# Recognizing an almond lipid-transfer protein with a helical minibinder

A surface made of small hydrocarbon side chains, neutral amides and exposed backbone poses a particular problem for a binder. With few charges to pair, the partner has to cover the nonpolar patches closely while finding hydrogen bonds for the polar groups it takes away from water. Non-specific lipid-transfer protein 3 from almond (Prunus dulcis) presents such a site, formed by helices and their adjoining loops. Here it meets a minibinder of 63 residues. Everything said below about structures and binding comes from computational prediction, not from measurement.

Target sequence: KAMAAVSCGQVVNNLTPCINYVANGGALNPSCCTGVRSLYSLAQTTADRQSICNCLKQAVNGIPYTNANAGLAAGLPGKCGVNIPYKISPSTDCKSIK

Starting binder sequence: SSLIERMEKIQEEFLKIMAELKKEIKKAEKRGDKKEAKRLERIRKRFFKNFLDFAKFVQEVQQ

The two are predicted to dock like this:
């Protein structure tokens, strides 16, 4: 069946339980990894993956975190058992994602 | 659908404003205006808390 492109609102909605962890550290809410896996499953096309990448790039760019917390977003897919072909950072090249 | 979609659009606007605040902080830092940079950082942190609260609310609406 045809799938609609993933919107940035959908990304934020799925990853809301992760945001405090990424920004401030502390305990990782189990709902965060549920959202990460759900978003991974939603990304069925190159366009979906690029759209999610662009949204993640925008989101992490805006978060007011410390230097120590800046790396937490990059490590989050691995903590949640998903393998993505890029690092989540303000500098990620989303156009190169297949 | 329409209400949730509109709430999600509001979340997108929060992200845009967060990016603008970061740019303004960088401008203040570049010109050496430490006082303004600190003021803007306090605003940014408060705005981020509001963003988190709204995002949590949107999740609650969908439960």

In the starting model, binder helix 1 runs from target C8, G9 and V12 to target Q58, A59, N61 and G62. Binder helix 2 covers target N13, T16, P17, I19 and A23, along with the target's loop residues I63 and P64. Each candidate is made from the current lead and compared with it, beginning with this design.

## E12I/M18L/K45R/L52E

The combination E12I/M18L/K45R/L52E is predicted to be damaging. In the current lead, binder E12 rests against target C8 and hydrogen-bonds to the backbone of target G9. Binder M18 meets target G62, binder K45 grazes target P64, and binder L52 covers target I19.

The candidate cannot be placed reliably on the target, so its contacts are unknown. Isoleucine cannot make the glutamate's hydrogen bond, and a carboxylate may sit poorly beside target I19, but no single substitution can be blamed.

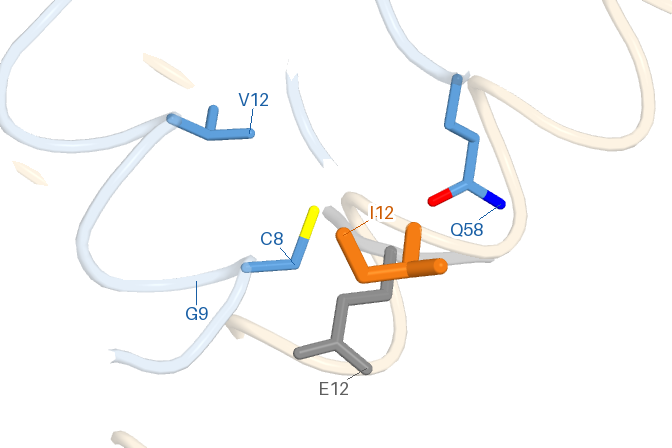
Binder E12I beside target C8, G9, V12 and Q58, with the old side chain in gray, the new one in orange and target residues in blue. Throughout, dashed lines are the polar contacts of just the one model drawn; a bond that most other predictions lack is treated as absent in the text.

## K56D

With K56D, the modelled interface deteriorates. Binder K56, on helix 2, only brushes target T16, and the aspartate variant has no dependable binding geometry. So slight a contact does not explain the loss, although the charge reversal or aspartate's low helix propensity might. The starting design remains the current lead.

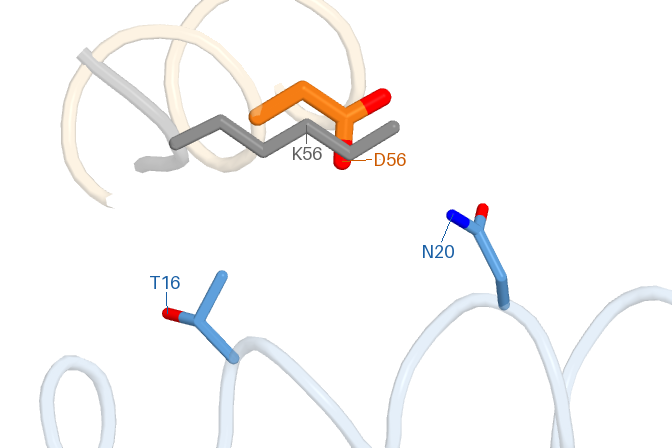
Binder K56D near target T16 and N20.

## Q11N

Q11N is predicted to be advantageous. This helix 1 side chain keeps its amide, loses a methylene group and lies against target V12 both before and after. The unchanged contact offers no direct explanation, but a shorter residue may let the helix settle more comfortably. Consistent with that idea, nearby binder E8 now reaches target Q10 and hydrogen-bonds to target N13. Q11N is carried forward.

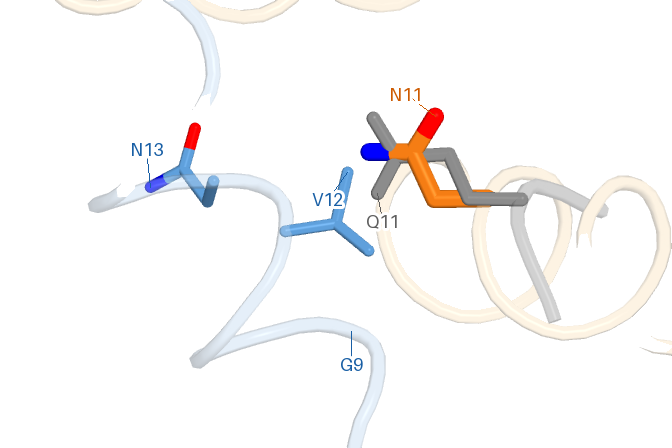
Binder Q11N with target G9, V12 and N13.

## E8R/E12L/R44I/F51I

The modelled interface deteriorates sharply under E8R/E12L/R44I/F51I. In the current lead, hydrogen bonds link binder E8 to target N13, binder E12 to the backbone of target G9, and binder R44 to the backbone of target G62 and I63. Binder F51 spans target V12 and I19.

No trustworthy arrangement emerges for the candidate. Reversing a charge, removing polar groups and shrinking an aromatic residue could each contribute, and the set is discarded.

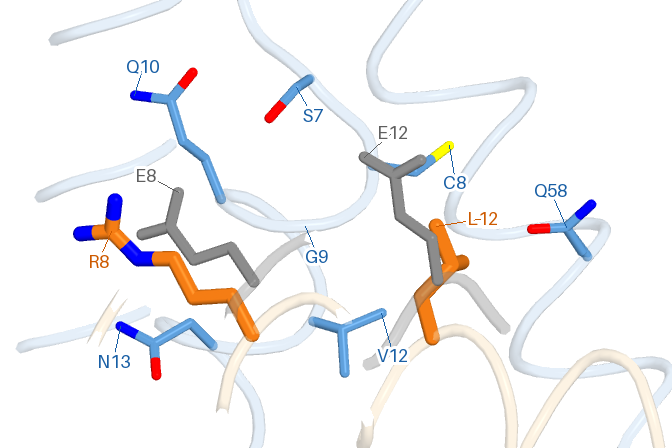
Binder E12L and E8R among target C8, G9, Q10, V12 and N13.

## E8Q/N11E/M18L/Q59E

E8Q/N11E/M18L/Q59E is predicted to be severely damaging. Before the change, binder E8 and Q59 both hydrogen-bond to target N13, binder N11 lies on target V12, and binder M18 touches target G62 and P64.

Afterwards the binder's placement is too uncertain to read. Exchanging amides and acids changes shape little, but it relocates charge, and a carboxylate against target V12 would plausibly be costly to bury. Its effect cannot be separated from the others, and none is kept.

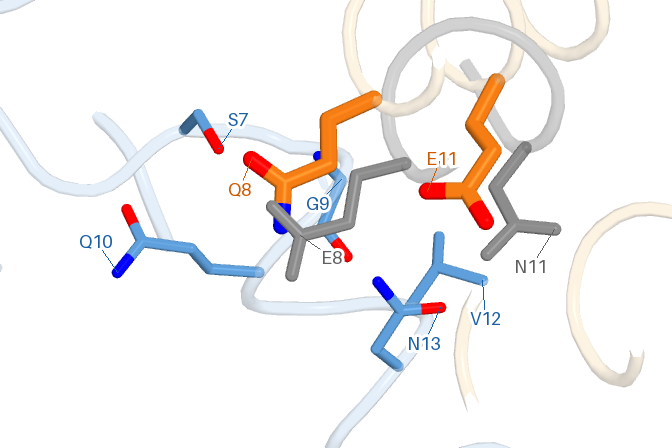
Binder E8Q and N11E facing target G9, Q10, V12 and N13.

## R44Q

R44Q is predicted to be tolerated, leaving the design about level with the current lead. Glutamine preserves this helix 2 position's contact with target P64 but gives up the hydrogen bonds to the backbone of target G62 and I63. Elsewhere, binder K22 loses a hydrogen bond to target N61, binder E12 gains one to the backbone of target C8, and binder K56 settles against target T16.

The arginine's bonds thus appear dispensable, or at least replaceable. With no net gain, R44 stays.

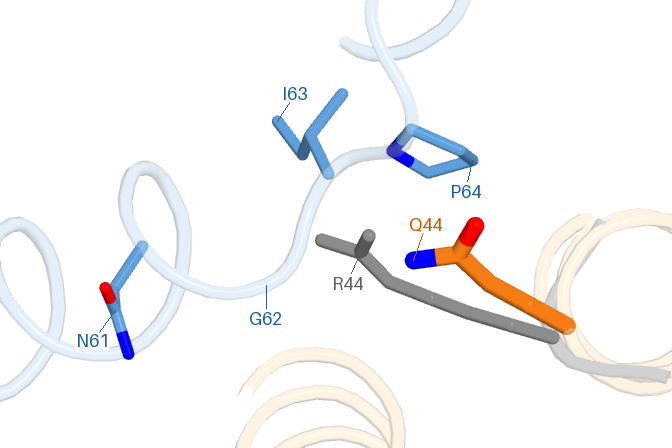
Binder R44Q next to target N61, G62, I63 and P64.

## E12W/E41W/F48Y/V58T

For E12W/E41W/F48Y/V58T, the predicted effect is damaging. Binder W12 spreads over target C8, V12, C55, Q58 and A59, but lacks the glutamate's bond to the backbone of target G9. Binder Y48 keeps target I19 and P64 while losing target A23 and I63. Binder positions 41 and 58 have little contact before or after.

Binder N11 also leaves target V12, and binder K22 loses its hydrogen bonds to target N61. One reading is that the bulky indole gains its contacts by displacing the rest of helix 1, though it is not tested alone. The current lead is unchanged.

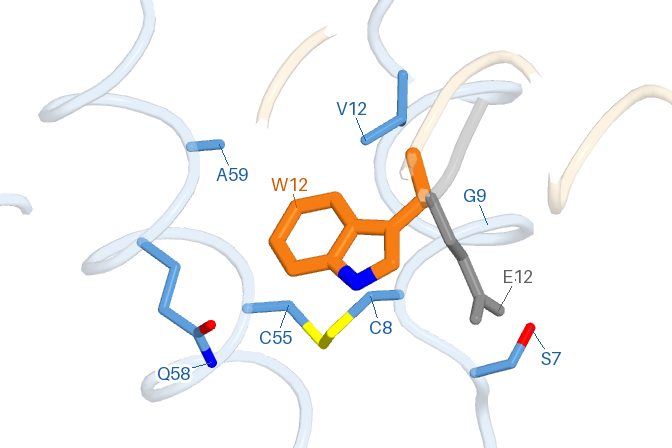
Binder E12W with target C8, G9, V12, C55, Q58 and A59.

## N11L

With N11L, the modelled interface improves. Binder L11 keeps the contact with target V12 and extends to target N13, while binder Q59 slips away from target P17.

Leucine branches at the same carbon as asparagine but is entirely nonpolar. It probably preserves a suitable shape while offering the target's valine a hydrocarbon partner that is easier to remove from water. This candidate becomes the current lead.

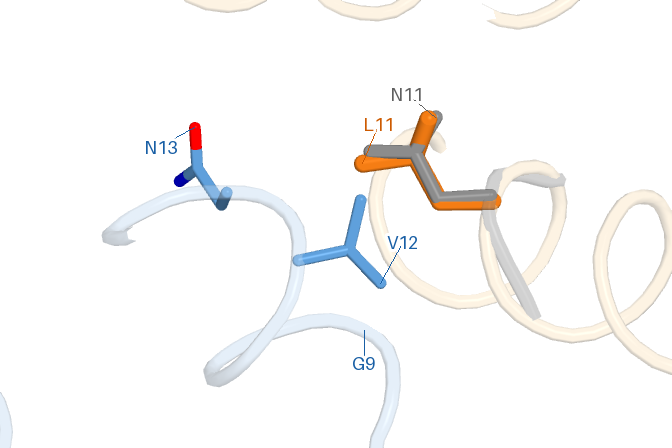
Binder N11L opposite target G9, V12 and N13.

## I4K

I4K is predicted to be damaging. Either side chain, near the start of helix 1, merely skims target N13, so the local contact does not account for the result. The differences lie farther away: binder E12 loses its contact and backbone hydrogen bond with target G9, and binder R44 loses its bond to the backbone of target G62. The isoleucine may help position the binder's helices, and it is retained.

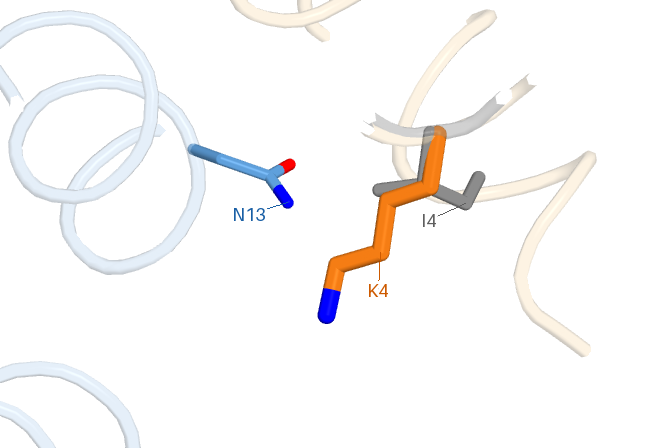
Binder I4K near target N13.

## A19N/R31N/F48W/L52K

Together, A19N/R31N/F48W/L52K are predicted to be advantageous. Binder A19, on helix 1, has no persistent contact, whereas binder N19 lies against target Q58 and hydrogen-bonds to its backbone and to target N61. An amide can both donate and accept hydrogen bonds, which suits this polar patch.

On helix 2, binder W48 keeps target I19, I63 and P64 but loses target A23. Binder K52 still touches target I19, presumably through its methylene groups, and binder position 31 stays clear of the target. Binder M18 and Q59 gain contact with target P64 and P17 respectively, while binder E12 leaves target G9 and binder F51 leaves target I19. The whole set is carried forward, although this comparison alone cannot divide the credit.

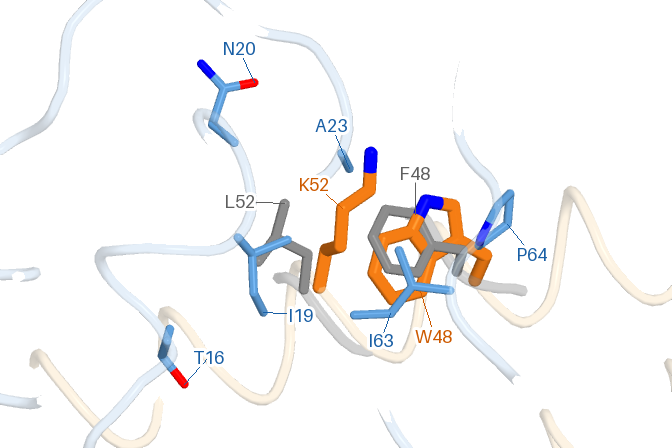
Binder F48W and L52K with target T16, I19, N20, A23, I63 and P64.

## W48F

The reversion W48F is predicted to be tolerated, with no clear change either way. Phenylalanine covers target I19, I63 and P64, as tryptophan does, and recovers target A23. Binder E12 gains a salt bridge with target K1 and binder K52 a hydrogen bond to target N20, while binder Q59 loses target P17.

Either ring seems adequate for this nonpolar patch, which suggests that tryptophan is not the main source of the preceding gain. The current lead keeps W48.

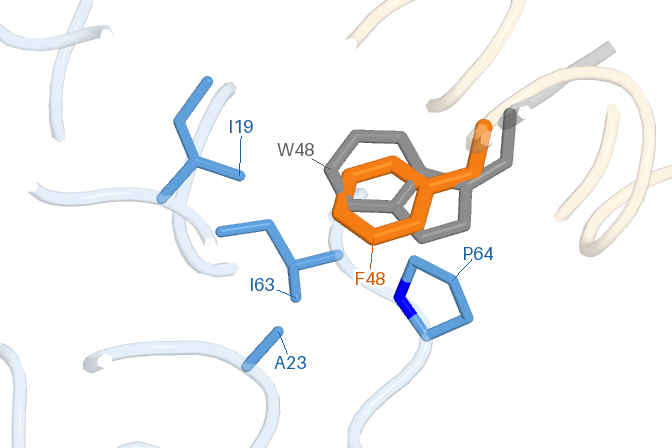
Binder W48F beside target I19, A23, I63 and P64.

## N19A

On reversion by N19A, the modelled interface deteriorates. Alanine scarcely reaches target Q58 and cannot form the hydrogen bonds to that residue's backbone or to target N61. Binder M18 also loses target P64. New contacts from binder L15 to target C8 and from binder R44 to the backbone of target I63 do not compensate.

This candidate isolates binder N19, supporting the inference that its amide supplies at least part of the combined gain. The asparagine stays.

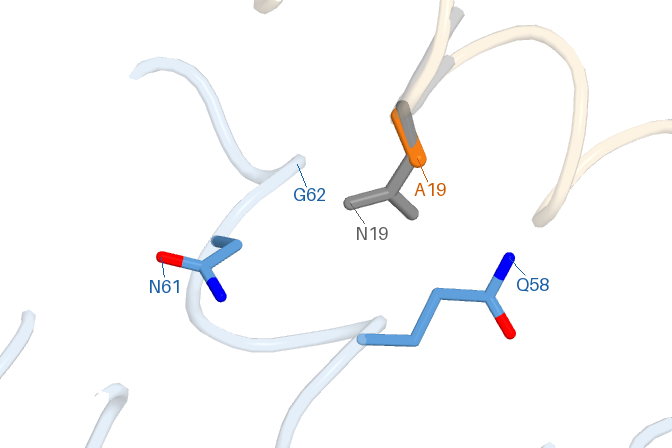
Binder N19A facing target Q58, N61 and G62.

## L11V

L11V is predicted to be strongly damaging. Valine still meets target V12, but touches target G9 in place of target N13. Binder E8 loses target Q10 and N13, including its hydrogen bond. Binder V58 moves against target N13 and binder E12 bonds to the backbone of target C8, without rescuing the design.

Hydrophobicity alone evidently does not define binder position 11, where even asparagine improves on glutamine. Asparagine and leucine both branch at the gamma carbon, whereas glutamine is longer and valine branches next to the backbone. Reach and shape are therefore likely to matter, and L11 is kept.

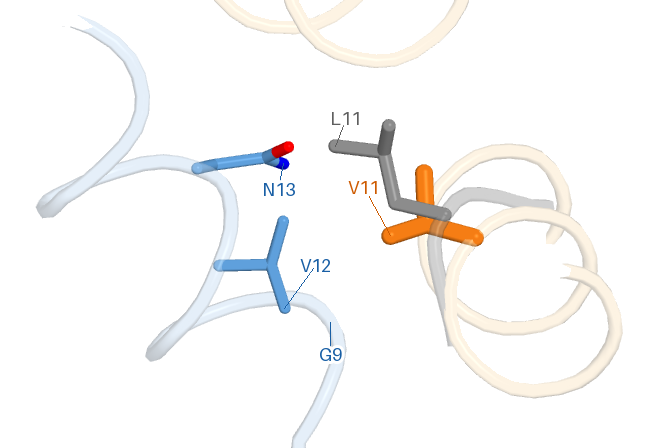
Binder L11V with target G9, V12 and N13.

## L15I/M18L/R44Q/W48I

With L15I/M18L/R44Q/W48I, the modelled interface deteriorates greatly. Binder I15 keeps target Q58 and A59 and adds target V12, while binder L18 keeps target G62 but loses target P64. Binder Q44 touches that proline as arginine does. Binder I48 retains only the proline, giving up target I19 and I63.

Binder F51 and K52 gain contacts with target I19 and N20 respectively, but binder N19, K22 and Q59 lose packing against target Q58, N61 and P17. Since R44Q alone is tolerated in an earlier lead, suspicion falls on the other substitutions. Loss of the aromatic ring is a plausible cause, though not an isolated one. The set is not adopted.

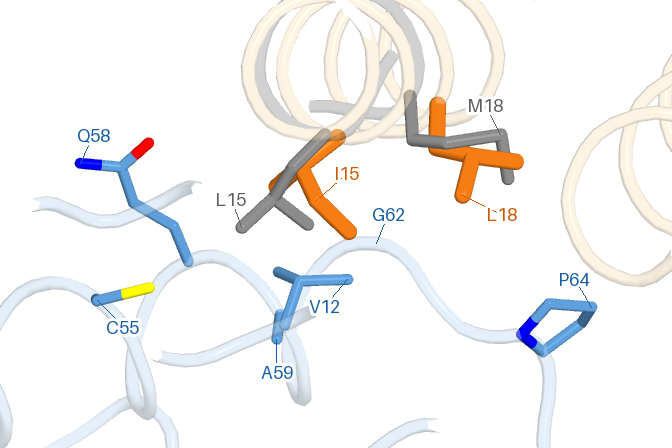
Binder L15I and M18L among target V12, Q58, A59, G62 and P64.

## What this target asks of a binder

The best design overall carries Q11L/A19N/R31N/F48W/L52K. It is predicted to be far better than the starting binder, and its interface is modelled with confidence.

Final binder sequence: SSLIERMEKILEEFLKIMNELKKEIKKAEKNGDKKEAKRLERIRKRFWKNFKDFAKFVQEVQQ

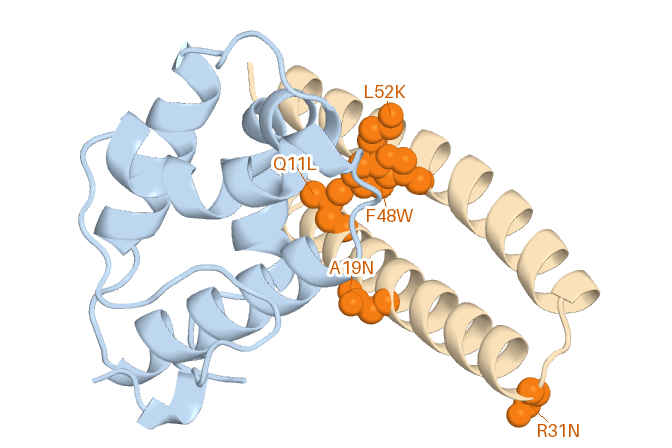
The whole final complex, with the target in pale blue, the binder in pale orange and side chains that differ from the start as orange spheres.

The predictions favor a well-fitted nonpolar center bordered by hydrogen bonds. The clearest preferences are for leucine at binder position 11, against target V12 and N13, and asparagine at binder position 19, beside target Q58 and N61. At binder position 48, tryptophan and phenylalanine serve about equally over target I19, I63 and P64.

Other roles rest on modelled contacts, without individual tests. Binder L15, M18, F51, K52 and A55 extend the packing, and binder E12 lies against target C8. Polar side chains at binder E8, Q59 and Q62 hydrogen-bond to target N13, as binder K22 does to target N61.

Binder position 44 accepts arginine or glutamine, but the predictions disfavor valine at binder position 11, alanine at 19, lysine at 4 and aspartate at 56. More tentatively, because the evidence comes from combined substitutions, they discourage hydrophobic replacements for binder E12, leucine in place of binder M18, acids facing target V12 or I19, and isoleucine in place of the binder's interface aromatics.